Shaping a minibinder against a Sigma-70-like protein

The target is a Sigma-70-like protein from Streptomycetaceae, with this sequence: MHGVCTTLPAAPSAEDVYLAECRRRAVRETVAALPGRCPELIAALAEDPPPTYRELSERLGMPRGSIGPTRSRCLACLRTLLHAERYP

The starting minibinder, 64 residues long: QPVTRAELEATRELLLEHLATFRRARRNAGRVPPQEIADIRTLHRIFAIVYGAMDRQYRRQLAQ

Computed backbone of the complex, before any changes:
Amino acid sequence: MHGVCTTLPAAPSAEDVYLAECRRRAVRETVAALPGRCPELIAALAEDPPPTYRELSERLGMPRGSIGPTRSRCLACLRTLLHAERYP
Amino acid sequence: QPVTRAELEATRELLLEHLATFRRARRNAGRVPPQEIADIRTLHRIFAIVYGAMDRQYRRQLAQ
């Protein structure tokens, strides 16, 4: 080596892989612990393509007019919990 | 509750981390069970939904 090492990007260590798996599990558990219909609503919104509000209403047994406000509450809860885990 | 720039950037970092994890799992699909790939994709999309909501709120705050 002529005084400058060529390095490949570091592969994640075994510890890095384990911590990432732990974080993914924590996010799943956080979503599952959300109140009411939030776990089902969040899971449905993550589909590709996401369902329409009509389809959500039929699948979840929720009035169409409640889906938007419920989504907002669910996402606000999830936002707070995800950041508490990352930045205590 | 207002969204700060620091919070938005931190959430973007989490989103990119989960996107990278999904791309890696897809590249290794022959070694990774299909259900695990689907689960990783779902988590990435959840972060995308959260980030999108925060970004829209942050932009509304700037407009006021």

Nothing here has been measured: the structures and every effect on binding are a model's predictions.

Problem: In trial 1, is the binder swap L43E a gain or a loss for binding?

Solution: A large predicted gain, and it becomes the baseline, the design that new swaps are made on. L43, on the binder's second helix, lies against target R24, V27 and R28. Glutamate keeps that packing and adds salt bridges to R24 and R28. It probably suits this spot because its carbons can rest against the arginines while its tip pairs with their charges.

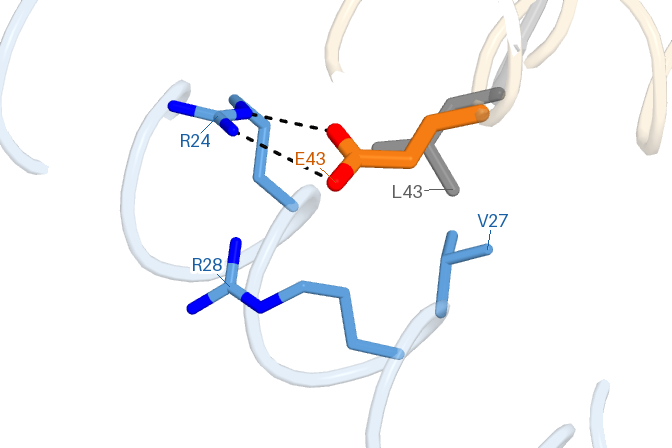
L43E, with the old side chain in gray, the new one in orange, and target R24, V27 and R28 in blue. Here and below, any dashes link polar atoms that lie close in one sampled model; some don't hold up in repeat predictions, and the text doesn't count them.

Problem: Should A10D/I40A, trial 2, be carried forward?

Solution: No; it is predicted to undermine binding. Position 10, on the binder's first helix, touches target Y87 as either alanine or aspartate. On the second helix, trimming I40 to alanine removes its packing against target R24, and binder E43 loses its salt bridge to that arginine. Isoleucine may help hold R24 in place, though either swap could be responsible.

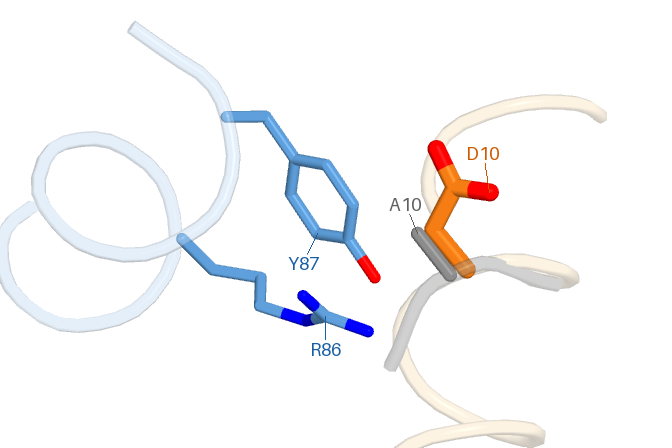
A10D beside target R86 and Y87.

Problem: What would you expect from H18Q/I40N in trial 3?

Solution: Expect much weaker binding. Binder H18, on the first helix, rests against target R23, whereas glutamine finds no stable partner. N40 trades packing on target R24 for a hydrogen bond, and binder E43 stops packing against target R28. Lost packing is a plausible cause, but the swaps cannot be judged separately.

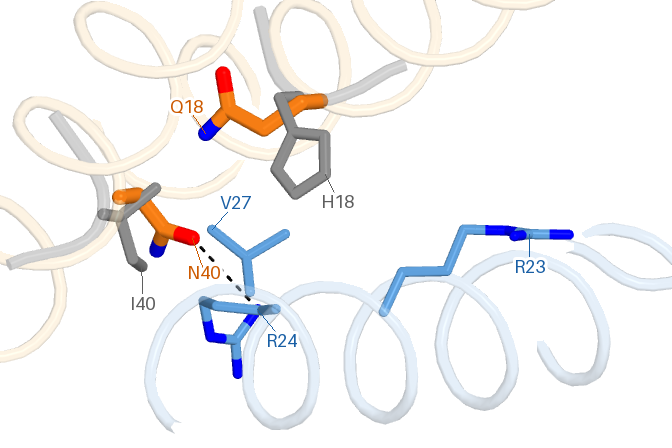
H18Q/I40N with target R23, R24 and V27.

Problem: Could H18Y, trial 4, weaken the interaction?

Solution: Yes, the model has it much weaker. Tyrosine gives up histidine's contact with target R23 and instead lies against target R24, hydrogen bonding to its backbone. Both replacements for H18 lose R23, which suggests that histidine's compact ring fits there in a way a new hydrogen bond cannot replace.

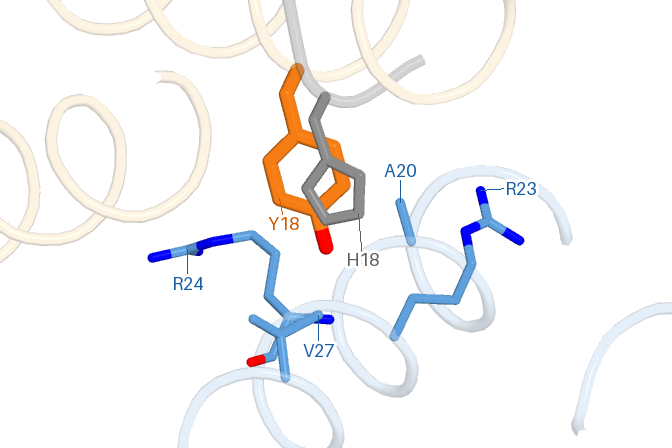
H18Y among target A20, R23, R24 and V27.

Problem: In short, what is the expected effect of Q57Y in trial 5?

Solution: It is expected to diminish binding sharply. Q57, on the binder's second helix, only grazes target R79, and tyrosine makes no lasting contact with the target. The contacts do not explain so large a loss.

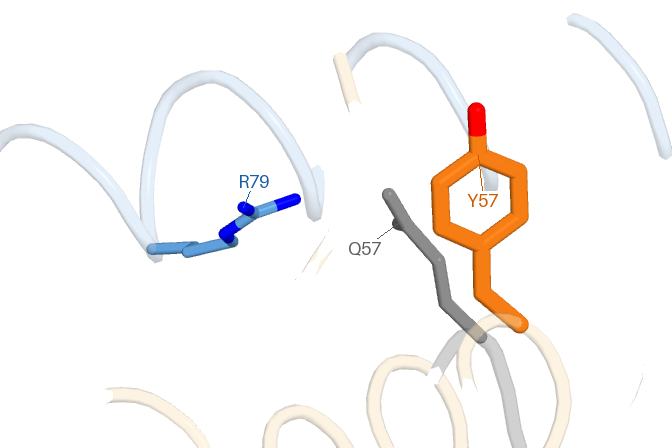
Q57Y near target R79.

Problem: Would you call L14M, trial 6, a gain or a loss?

Solution: A predicted gain, and it joins L43E in the baseline. On the binder's first helix, L14 leans on target R86. Methionine keeps that contact and also reaches target H83, while binder H18 picks up target V27. The longer, more flexible side chain probably follows this surface better than branched leucine does.

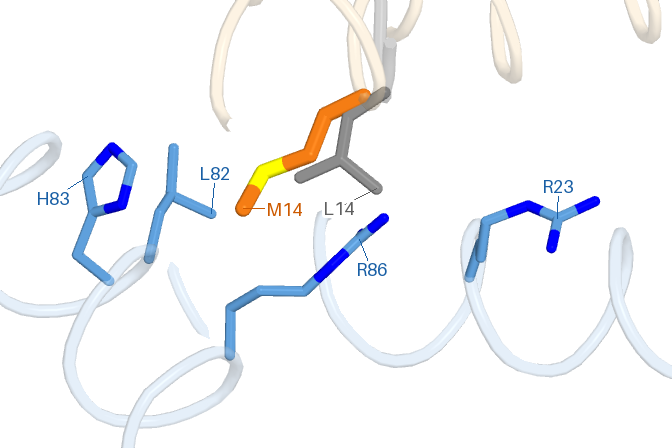
L14M with target R23, L82, H83 and R86.

Problem: Does E17D/I40Q, trial 7, belong in the next round?

Solution: No; modelled binding falls steeply. E17, on the binder's first helix, packs against target R23 and forms salt bridges with R23 and R86, but the shorter aspartate hardly reaches R23. Q40 likewise only brushes target R24. Binder H18 also loses R23, and binder E43 loses its bridge to R24. The hold on these arginines seems to loosen broadly, with neither swap singled out.

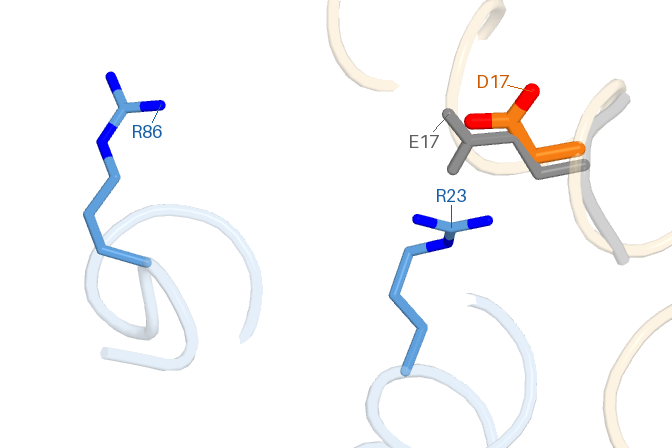
E17D beside target R23 and R86.

Problem: What should we expect if E7H/E43D is applied in trial 8?

Solution: Expect a large drop in binding. On the first helix, H7 keeps E7's contact with target H83 but loses the salt bridge to target R79. D43 still touches target V27, but lets go of target R24 and bridges to R28. Binder P2 loses its backbone hydrogen bond to R79, and binder E17 and H18 stop packing against target R23. Aspartate's shorter reach may matter, though this pair cannot establish that.

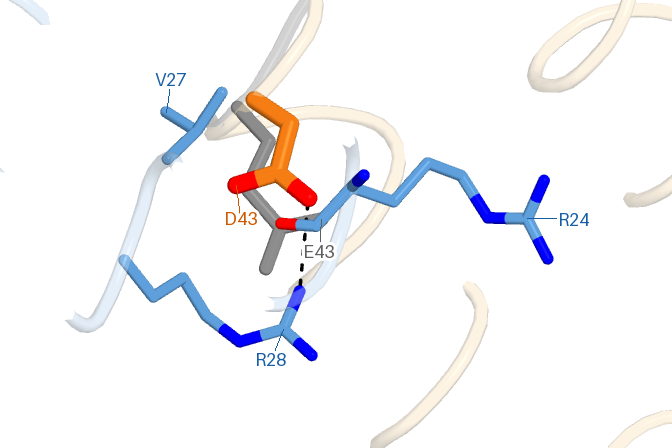
E43D with target R24, V27 and R28.

Problem: Might Q1S, trial 9, weaken the interaction?

Solution: Unlikely; predicted binding stays similar, and the baseline keeps Q1. In the binder's opening loop, glutamine and serine make the same backbone hydrogen bond to target R79, which is presumably why this exchange matters so little.

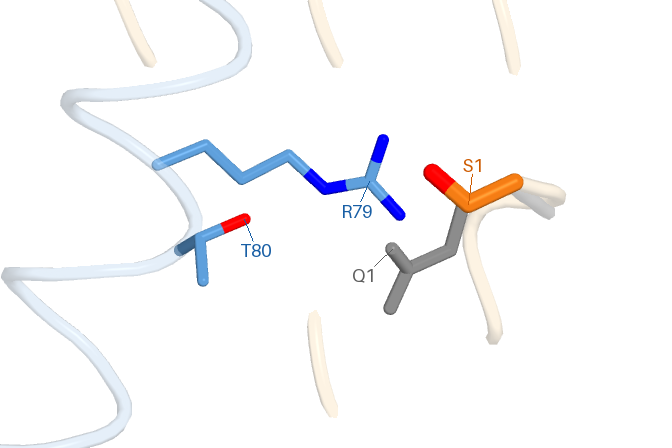
Q1S beside target R79 and T80.

Problem: Briefly, what should I49L do in trial 10?

Solution: It is expected to have essentially no effect, so the baseline stands. On the binder's second helix, both isoleucine and leucine sit against target L45, A46 and L75. This hydrophobic patch appears to accept either branching pattern.

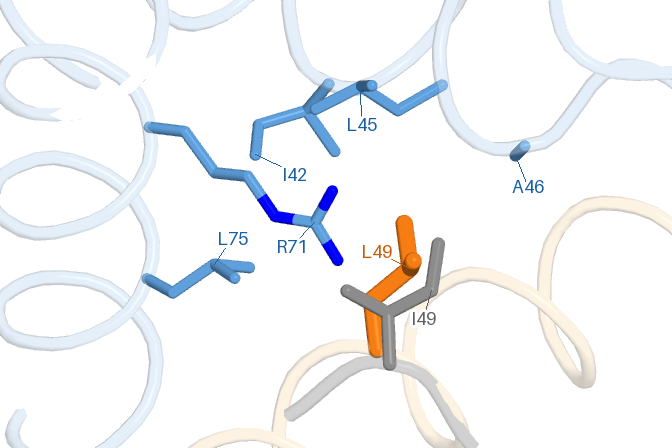
I49L among target I42, L45, A46, R71 and L75.

Problem: Is M14L/I46L, trial 11, a gain or a loss?

Solution: A heavy loss, by prediction. Back as leucine, binder position 14 gives up its packing on target H83 and R86 and merely skims R23 and R86. On the second helix, L46 keeps isoleucine's contact with target I42 and adds target A46. Meanwhile binder E17 and H18 lose packing on target R23, and H18 loses target V27. Undoing L14M probably costs something, but I46L may contribute too.

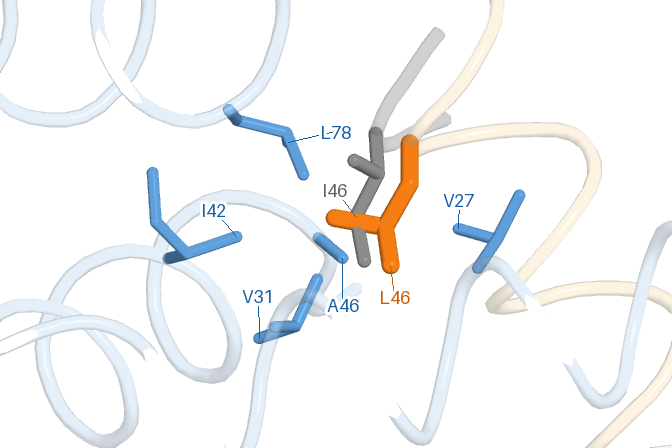
I46L with target V27, V31, I42, A46 and L78.

Problem: Should E17L, trial 12, go forward?

Solution: It is optional; computed binding is about the same, and E17 stays. Leucine loses the salt bridges to target R23 and R86 but still lies against R23, while binder M14 and F47 gain contact with target Y87. Packing may matter more than charge here, or the new contacts may offset the lost bridges.

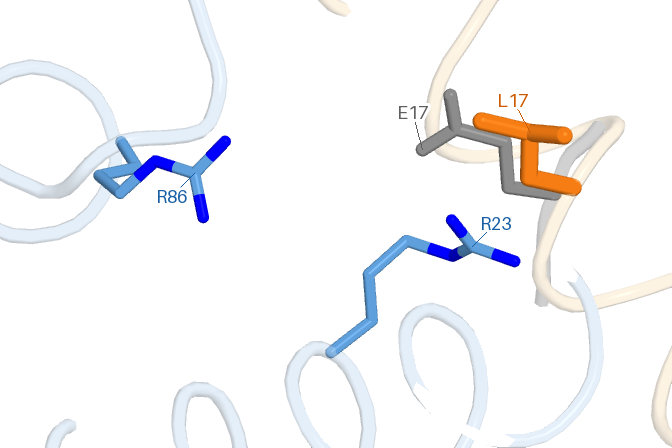
E17L beside target R23 and R86.

Problem: What would you expect of Q1W in trial 13?

Solution: Expect weaker binding. Tryptophan lies against target R79 and T80, but the backbone hydrogen bond to R79 that glutamine and serine both make is gone. Accommodating the bulky ring may pull the binder's tip out of position.

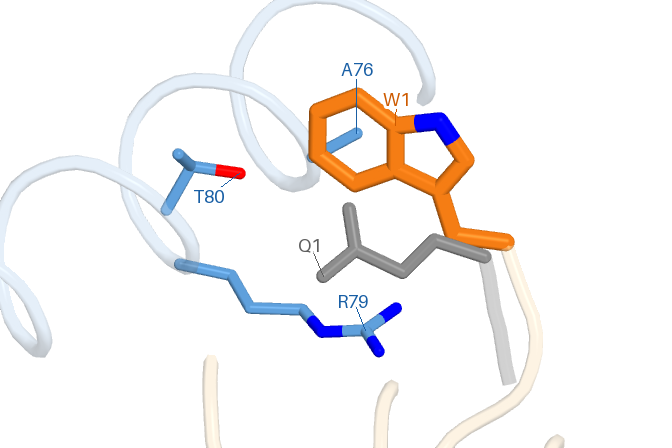
Q1W with target A76, R79 and T80.

Problem: Could E7S, trial 14, loosen the binder's hold?

Solution: Probably not; the prediction is about level, and the baseline keeps E7. Serine scarcely reaches target R79 and H83, losing glutamate's salt bridge to the former and packing on the latter. Elsewhere, binder E13 gains a bridge to target R86. The E7 bridge therefore looks dispensable, or at least replaceable.

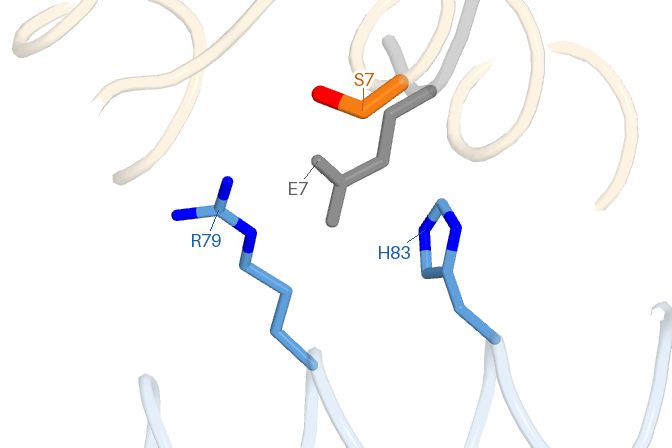
E7S near target R79 and H83.

Problem: What is the expected effect of I40D in trial 15?

Solution: It is expected to diminish binding greatly. Aspartate still packs against target R24 and adds a salt bridge to it. Binder M14, T21 and E36 also gain contacts with target Y87, R23 and R24, respectively. However, binder E17 loses both its packing and its bridge with R23, and binder H18 loses target V27. Every design that replaces I40 fares worse, so a sizable nonpolar side chain may help seat this region, although only this trial isolates the position.

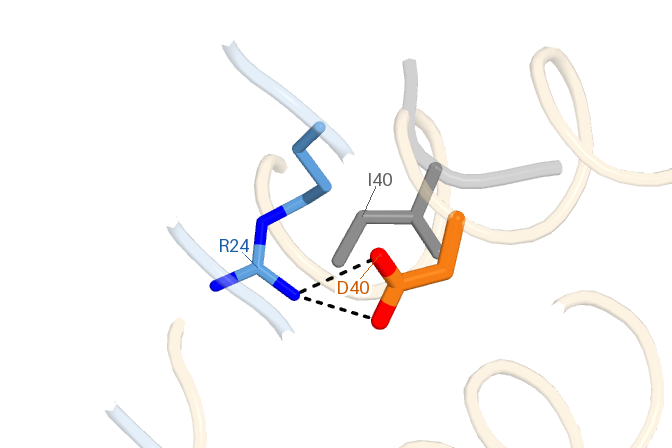
I40D beside target R24.

Problem: Does I49N, trial 16, come out as a gain or a loss?

Solution: A large modelled loss. Asparagine hydrogen bonds to the backbone of target L45 and still touches L75, but gives up isoleucine's packing on L45 and A46. Binder A53 gains L75, while binder E17 and H18 lose packing on target R23 and H18 loses target V27. A polar amide is probably a poor cover for a hydrophobic patch that takes isoleucine or leucine equally well.

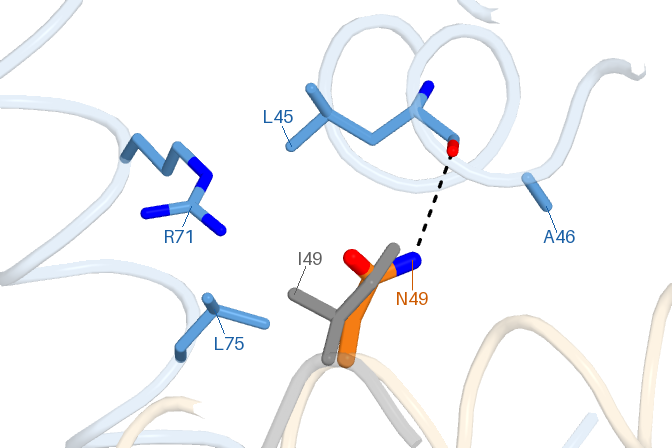
I49N among target L45, A46, R71 and L75.

Problem: Should I46L on its own, trial 17, be kept?

Solution: No; it is predicted to undermine binding badly. Leucine again retains target I42 and adds target A46, and again binder E17 and H18 lose packing on target R23 and H18 loses target V27. So this swap does harm even with M14 present. Moving the side chain's branch point may shift how the binder sits, with consequences for its other helix.

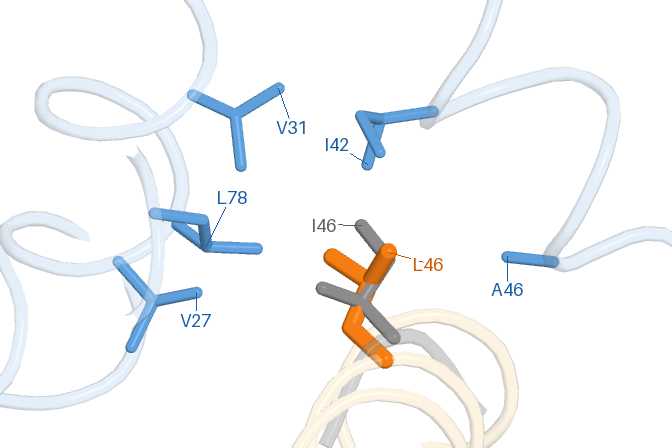
I46L surrounded by target V27, V31, I42, A46 and L78.

Problem: What would you expect from F47M/I49L in trial 18?

Solution: Expect stronger binding; both swaps enter the baseline. On the second helix, M47 touches target V27 and L82 just as phenylalanine does, and L49 keeps target L45, A46 and L75. Binder A53 now reaches L75 as well. Since I49L alone is neutral, the gain likely comes from F47M or from the combination. Flexible methionine may let the helix settle better than a rigid ring allows.

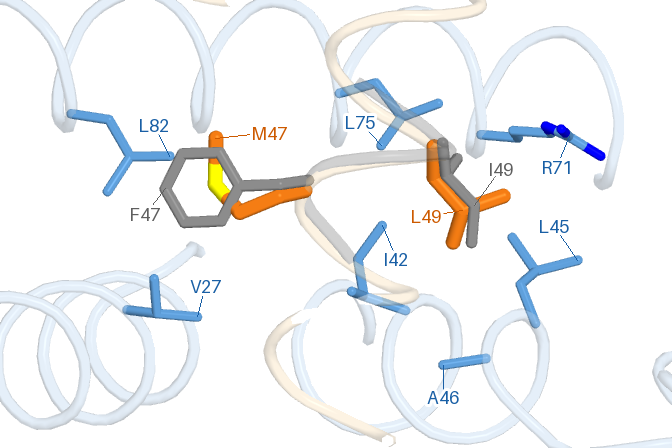
F47M/I49L with target V27, L45, A46, L75 and L82.

Problem: Could Q1H, trial 19, weaken the interaction?

Solution: Unlikely; it is predicted to stay similar, and the baseline is unchanged. Histidine preserves the backbone hydrogen bond to target R79, as serine does, supporting the idea that this position works through its main chain.

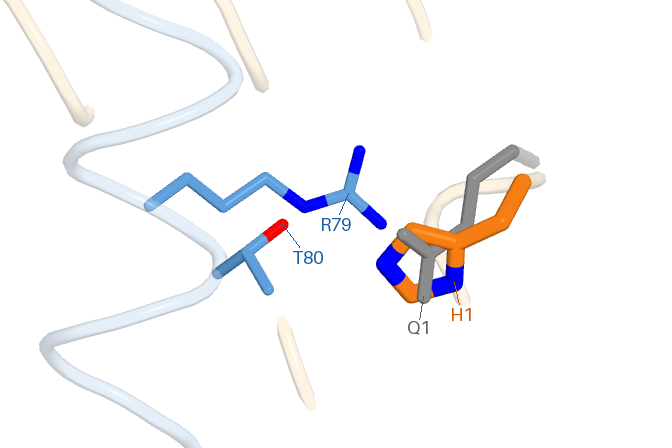
Q1H beside target R79 and T80.

The best design overall carries L14M/L43E/F47M/I49L. It is predicted to bind far better than the start, with a confidently modelled interface, and its sequence is: QPVTRAELEATREMLLEHLATFRRARRNAGRVPPQEIADIRTEHRIMALVYGAMDRQYRRQLAQ

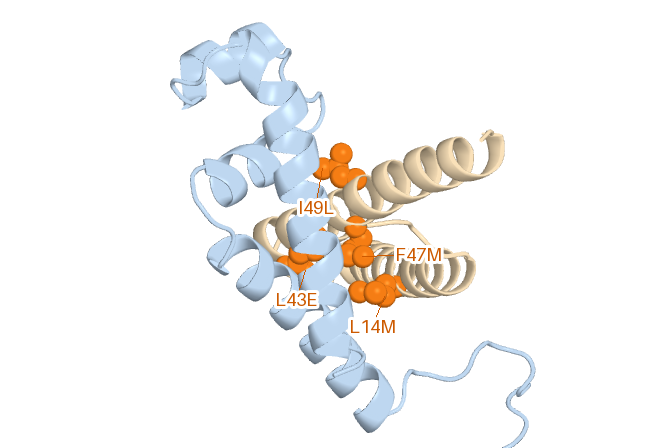
The whole final complex, with the target in pale blue, the binder in pale orange and the L14M/L43E/F47M/I49L side chains as orange spheres.

So what does this target want from a binder? Around target R23, R24 and R28, the predictions favor well-placed charge backed by packing. Glutamate at binder position 43 gives the largest predicted gain, bridging to R24 and R28. Nearby, they favor isoleucine at 40 and histidine at 18, while 17 accepts glutamate or leucine, both of which lie against R23.

Against the target's hydrophobic surface, the predictions favor binder I46, M47 and a nonpolar residue at 49, with leucine the one tried alongside M47. Methionine is also preferred at 14, where it ends up against target L82 and R86. Binder T11, R45, V50 and M54 contribute contacts too, but no trial varies them. Position 7 tolerates serine, and position 1 accepts the side chains that preserve its backbone bond to target R79.

The predictions argue against a polar residue at 40 or 49, leucine at 46, tyrosine at 18 or 57, and tryptophan at 1. Shortening E17 or E43 to aspartate also looks risky, though each appears only alongside another swap. Above all, they suggest that a new salt bridge or hydrogen bond is worth having here when the packing around it survives.